Side-chain replacements in a nanobody against an ASCH domain-containing protein

The target is an ASCH domain-containing protein from Lactobacillaceae.

Target sequence: MQMGLYDQPFEAIKSGEKTIEVRLNDEKRSQLQVNDFIDFTNLTTGETLRVKVLSLEKFATFKELFAKYSGSIIGAPENESIEELDQENQEIYSCEREQKYGALAIKIEKITNS

Starting nanobody, numbered sequentially along the chain: EVQLVESGGGVVQPGGSLRLSCAASGFTISTRNMYWYRQAAGIERELIARIRRDGSTKYVDSVKGRFTISRDNSENTMYLQMNSLRAEDTGLYYCAKKLRHESIFSAIMIWGQGTLVTVSS

Here is the predicted structure of the unmutated complex.
């Protein structure tokens, strides 16, 4: 599966700091299975990175997801409140889409070529 | 095409006031979180004020009580009212918005060109 990221979250995955990708569990993401590969494209640089899906965890809301996962592992500031994270998320997804699809935490492992 | 154009900068004495404007085009300002940043010589841009889509505001401590962020949706314009100006407020002032892509925290900043504020006696 191919997915895009701007430079900062892309580099956080590349460095190993970010190990969980957070998405709406829309029709595209609902096709993911454990052991699938995701090819991330850095939308700023064009660089690509392949990861393996280790786990998929569904939540009814993004607030519930942020209550379980926070900080650098999801690419968030360490001191960001759940309310601040939810407000950032609402610029991407409406409450209506959140209610319809729910939130998805995708635990990932970088494919190492060493 | 998304554009942000700042205006209203100038030279002012300590204790004075200025109102900065940020005219937006290519999007509706009320649908986005909007930001004011400033940059003093030799340092990185710092966030000073934010207004959310719901109208809620946040300020850094150094400007709290002196600066007021607002918007006029009919003019598609954001404002920064700056009162009780100090020498340390001198710098380039930028308005900004985020451009986001399908992932939480996957965003880049869209900047205006900046407007210069100089506070000197």
């Amino acid at each position: 599966m191919q997915m895009g990221l701007y430079d900062q979250p892309f580099e956080a995955i590349k460095s190993g700091e970010k190990t969980i990708e957070v998405r709406l569990n829309d029709e595209k993401r609902s096709q993911l299975q454990v052991n699938d590969f995701i090819d991330f494209t850095n939308l700023t640089t064009g660089e690509t990175l392949r990861v393996k899906v280790l786990s998929l965890e569904k939540f009814a809301t993004f607030k519930e997801l942020f209550a379980k996962y926070s900080g650098s592992i999801i690419g968030a500031p360490e001191n960001e409140s759940i309310e601040e994270l939810d407000q950032e998320n609402q610029e991407i997804y409406s409450c209506e889409r959140e209610q319809k699809y729910g939130a998805l935490a995708i635990k990932i492992e970088k494919i190492t070529n060493s | 095409e998304v554009q942000l154009v700042e205006s209203g900068g100038g030279v002012v004495q300590p204790g004075g006031s200025l109102r900065l404007s940020c005219a937006a085009s290519g999007f509706t300002i009320s649908t986005r979180n909007m930001y004011w940043y400033r940059q003093a010589a030799g340092i990185e841009r710092e966030l000073i004020a934010r207004i959310r889509r719901d109208g809620s505001t946040k300020y850094v401590d150094s400007v709290k009580g002196r600066f007021t962020i607002s918007r006029d949706n009919s003019e598609n314009t954001m404002y920064l009212q700056m009162n009780s100006l100090r020498a340390e407020d001198t710098g380039l002032y930028y308005c900004a918005k985020k451009l986001r892509h399908e992932s939480i925290f996957s965003a880049i900043m869209i900047w205006g060109q900046g407007t210069l504020v100089t506070v000197s006696s």

All structures and outcomes here are predictions from a structural model, plausible but untested by experiment.

1. The first candidate, E102N in the nanobody's CDR3, ranks far lower than the starting design. E102 forms a salt bridge with target R29 and a backbone hydrogen bond to target Y93. The variant cannot be placed reliably, but asparagine is shorter and neutral, so losing the charge pair is the likely cause.

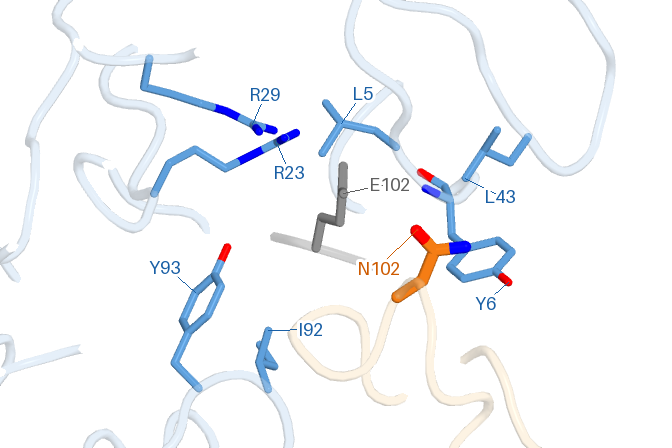
E102N overlaid on the earlier pose near target R23, R29 and Y93, with the old side chain gray, the new one orange and target residues blue. The close-ups each come from a single predicted structure, whose polar contacts are dashed; the text counts only contacts that most of the models share.

2. With N33K in CDR1, predicted binding is essentially unchanged. Lysine keeps the backbone hydrogen bond to target E91 and adds salt bridges to target E80 and E88. Meanwhile binder K98 loses its own bridge to E88, and binder S103 its hydrogen bond to target E21. Gains and losses may cancel, and the starting design remains the current lead.

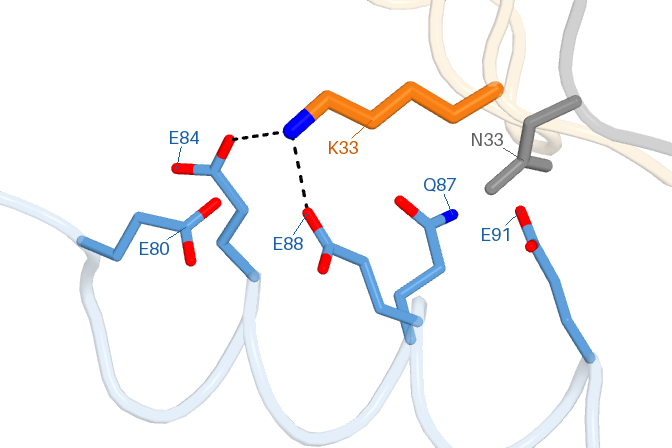
N33K beside target E80, E88 and E91.

3. Combining R50Q, R52G and D54T in CDR2 with A107Q in CDR3 is expected to hurt. Of the four original residues, only R52 is substantially engaged, pairing with target E84 and resting against Q87. Glycine has no side chain to do either, which makes it a suspect, though the variant's pose is uncertain and no replacement is isolated.

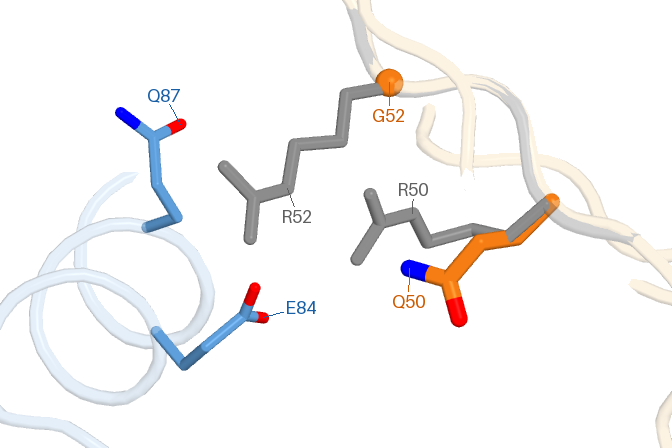
R52G and R50Q overlaid on the earlier pose near target E84 and Q87.

4. K98I, in CDR3, is predicted to bind far worse. Isoleucine cannot reproduce the lysine's salt bridge with target E88, and no dependable pose emerges. Positive charge probably matters near this acidic helix: candidate 2 loses the same bridge without penalty, but supplies another lysine to meet E88.

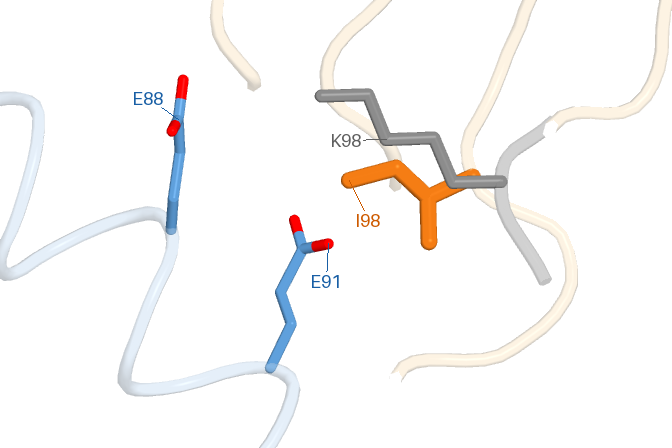
K98I beside target E88 and E91.

5. Pairing N33T in CDR1 with I104P in CDR3 ranks higher, and this candidate becomes the current lead. Threonine preserves the backbone hydrogen bond to target E91. Proline retains the isoleucine's contacts with target V22, F66 and N89 but gives up I92. The contacts do not explain the improvement, and neither replacement can be credited alone.

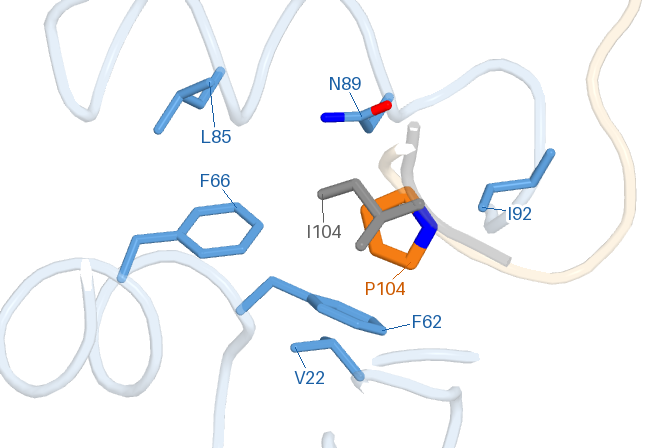
I104P among target V22, F66, N89 and I92.

6. With R52Q and D54F in CDR2 and K98R and F105Y in CDR3, predicted binding is reduced. Binder Q52 still hydrogen-bonds to target Q87, and binder R98 still pairs with target E88. The larger shift is at 105, where tyrosine leaves target F66, I74 and G75 and hydrogen-bonds to E80. Its hydroxyl may draw the ring out of a nonpolar seat, although the other replacements could contribute.

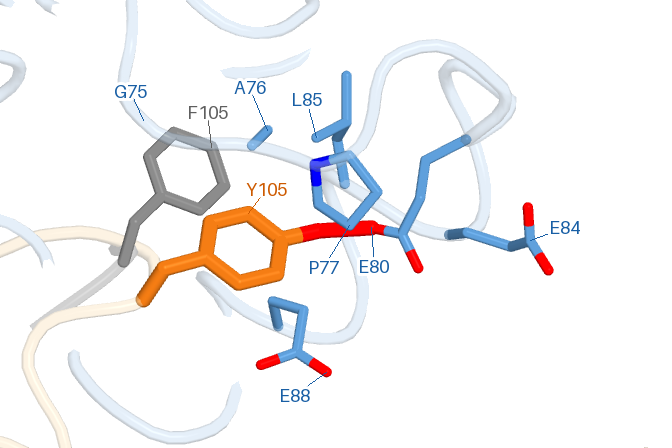
F105Y near target A76, P77, E80 and L85.

7. The candidate carrying R32Y in CDR1 and R100H, E102Y and F105A in CDR3 ranks far worse. In the current lead, binder R100 pairs with target E91, binder E102 with target R23 and R29, and binder F105 lies against target F66, I74 and L85. Removing both charges and the phenyl ring plausibly strips away too much, and the model finds no convincing arrangement.

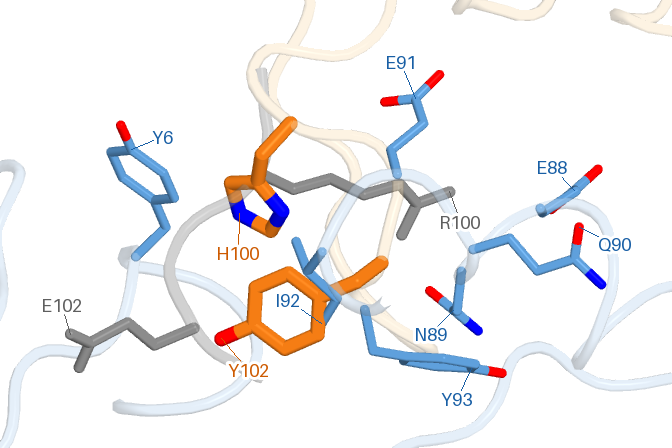
E102Y and R100H overlaid on the earlier pose near target E88, E91, I92 and Y93.

8. P104F alone sharply reduces predicted binding. The compact proline sits against target V22, F66 and N89, whereas the phenylalanine variant has no trustworthy placement. The site is largely nonpolar, so the difficulty is probably size or shape, especially with binder F105 already next door.

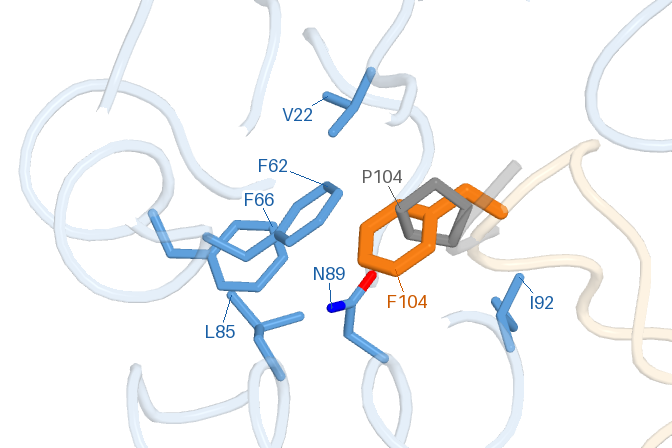
P104F among target V22, F62, F66 and N89.

9. R32K in CDR1, together with R100P, P104I and S106N in CDR3, ranks far lower. The new contacts are unresolved, but proline at 100 necessarily forfeits the arginine's salt bridge with target E91 and restricts the loop backbone. Since isoleucine already fits at 104 in the starting design, distortion by P100 is a reasonable, unproven explanation.

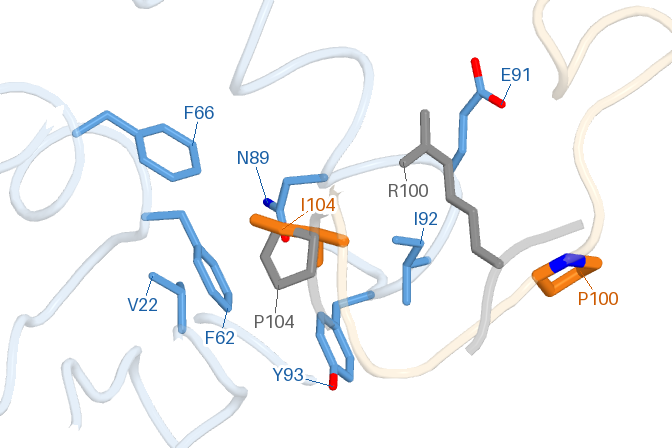
P104I and R100P near target V22, F66, E91 and I92.

10. D54N in CDR2, together with H101L, P104I and S106N in CDR3, improves predicted binding, and all four pass into the current lead. Where serine hydrogen-bonds to the backbone of target Y6, asparagine reaches the backbone of both G4 and Y6 and leans on L5, a good use of an amide that can donate and accept. Binder I104 lies along the target helix at L85, E88, N89 and I92. Binder L101 only grazes the target, and N54 makes no lasting contact. Credit cannot be divided, but the shared P104I and S106N strengthen the suspicion of R100P in candidate 9.

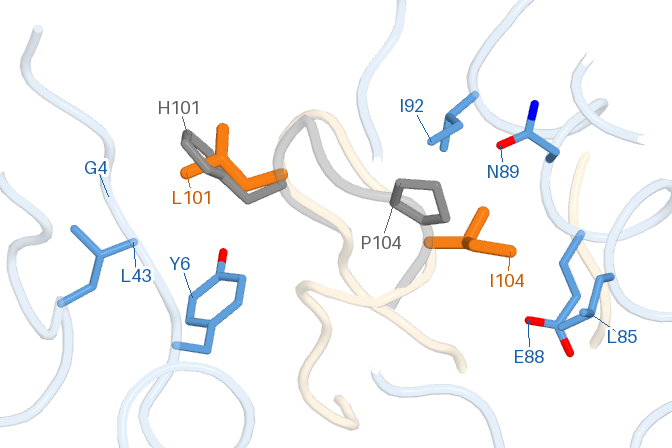
P104I and H101L with target G4, Y6, L43, L85 and I92.

11. R52H in CDR2 with L101M, S103I and I108Y in CDR3 is expected to hurt badly. The small binder S103 hydrogen-bonds to the backbone of target V22 and tucks against R23, where a branched isoleucine may not fit. Binder R52's bridge to target E84 and binder I108's contact with target Y6 are also at risk. Without a reliable structure, the cause stays open.

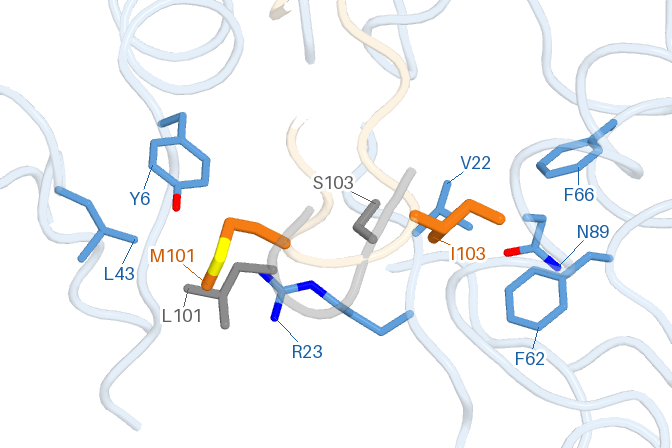
S103I and L101M near target Y6, V22, R23 and L43.

12. R52F in CDR2 plus L99D in CDR3 ranks about level with the current lead and is not carried forward. Phenylalanine touches target E84 without the charge pairing, and aspartate trades nonpolar contact with target Y6 for a hydrogen bond. Binder K98 loses its bridge to target E88, but binder Y35 and R50 pick up target E88 and E80 respectively. The acidic surface seems able to accept alternative partners.

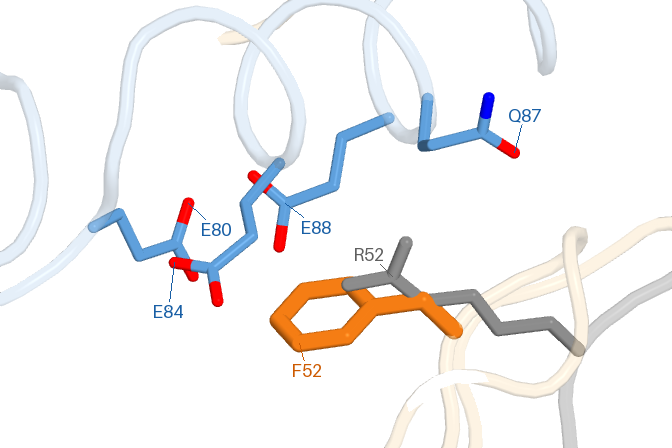
R52F beside target E80, E84, Q87 and E88.

13. The single CDR3 replacement R100Y is predicted to bind better and joins the current lead. Arginine forms salt bridges with target E88 and E91 and touches I92. Tyrosine keeps the I92 contact while both lying against E88 and hydrogen-bonding to it, and binder N106 gains contact with target P9. A flat ring with a polar tip apparently suits this helix face better than a flexible charge.

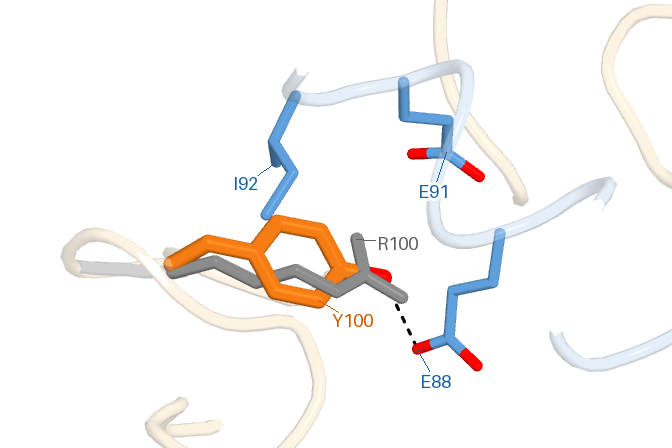
R100Y against target E88, E91 and I92.

14. With T31D and T33I in CDR1 and L101F and F105A in CDR3, the candidate ranks far worse. Binder F105 spans target V22, F66, I74, G75, A76 and L85, while alanine reaches only G75. Binder Y100 also loses its hold on target E88. Added contacts from binder I33 and F101, to target E88 and L43 respectively, do not compensate. The vacated hydrophobic patch is the likeliest cause, though F105A is not tested alone.

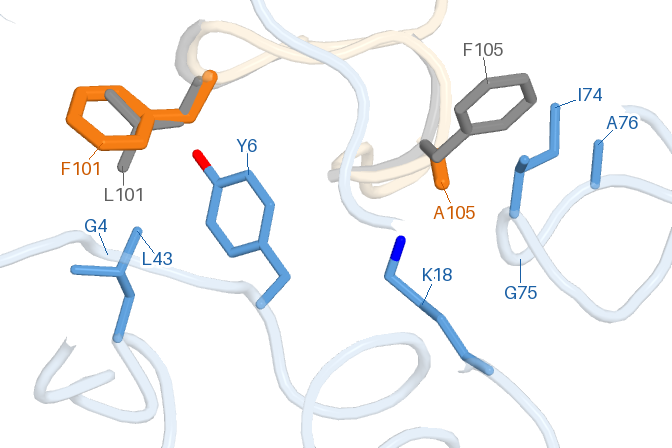
F105A and L101F with target Y6, L43, I74, G75 and A76.

15. Y35T in CDR1 with L99F, F105E and N106L in CDR3 greatly reduces predicted binding. The complex is too uncertain to read, but chemistry suggests two problems. Glutamate would bring a charge into the nonpolar patch occupied by binder F105, and leucine at 106 lacks an amide to bond with the backbone of target G4 and Y6.

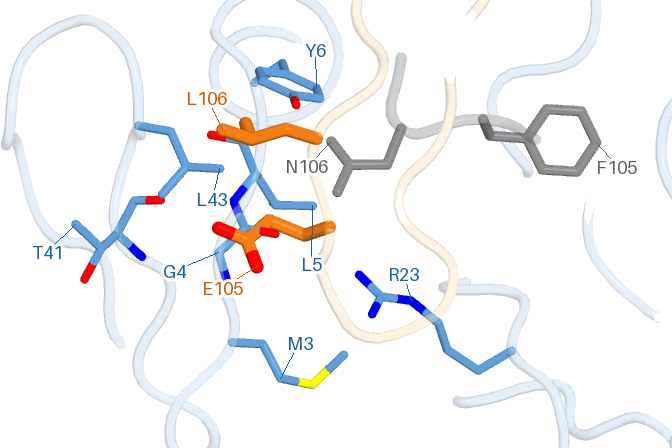
F105E and N106L overlaid on the earlier pose near target G4, L5 and Y6.

16. I104P, now by itself, ranks lower, so the current lead keeps isoleucine. Isoleucine covers target L85, E88, N89 and I92, whereas proline retains only I92, and that lost coverage probably accounts for the drop. The gain in candidate 5 may therefore come from N33T, or proline may behave differently in that earlier loop.

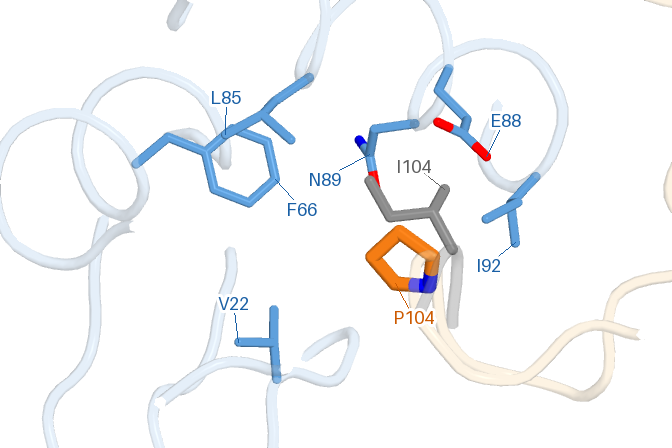
I104P near target L85, E88, N89 and I92.

The best design overall is candidate 13. It differs from the start by N33T, D54N, R100Y, H101L and S106N and ranks far higher, with an interface predicted at moderate confidence.

Final nanobody: EVQLVESGGGVVQPGGSLRLSCAASGFTISTRTMYWYRQAAGIERELIARIRRNGSTKYVDSVKGRFTISRDNSENTMYLQMNSLRAEDTGLYYCAKKLYLESIFNAIMIWGQGTLVTVSS

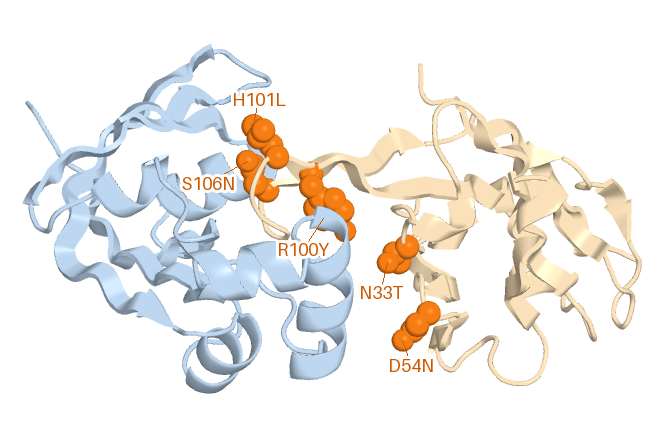
The final complex, with the target pale blue, the binder pale orange and side chains that differ from the start as orange spheres.

The predictions favor an interface carried by CDR3. Its nonpolar core is phenylalanine at 105, against target V22, F66, I74 and L85, and isoleucine at 104, along the neighboring helix, where tyrosine at 100 also meets target E88 and I92. On the polar side, they favor glutamate at 102 for target R23 and R29, with serine at 103 and asparagine at 106 bonding to target backbone, although the evidence for those last two comes from combined replacements.

Around that core, the modelled binder meets target E80, E84 and E88 with basic residues at 98 and in CDR2, whose exact pairings can shift, while threonine at 33 hydrogen-bonds to target E91. The predictions argue most directly against neutralizing binder E102 or K98 and against phenylalanine at 104, or proline there in the final loop. Less directly, they disfavor proline at 100, bulk at 103, and a small, polar or charged side chain at 105.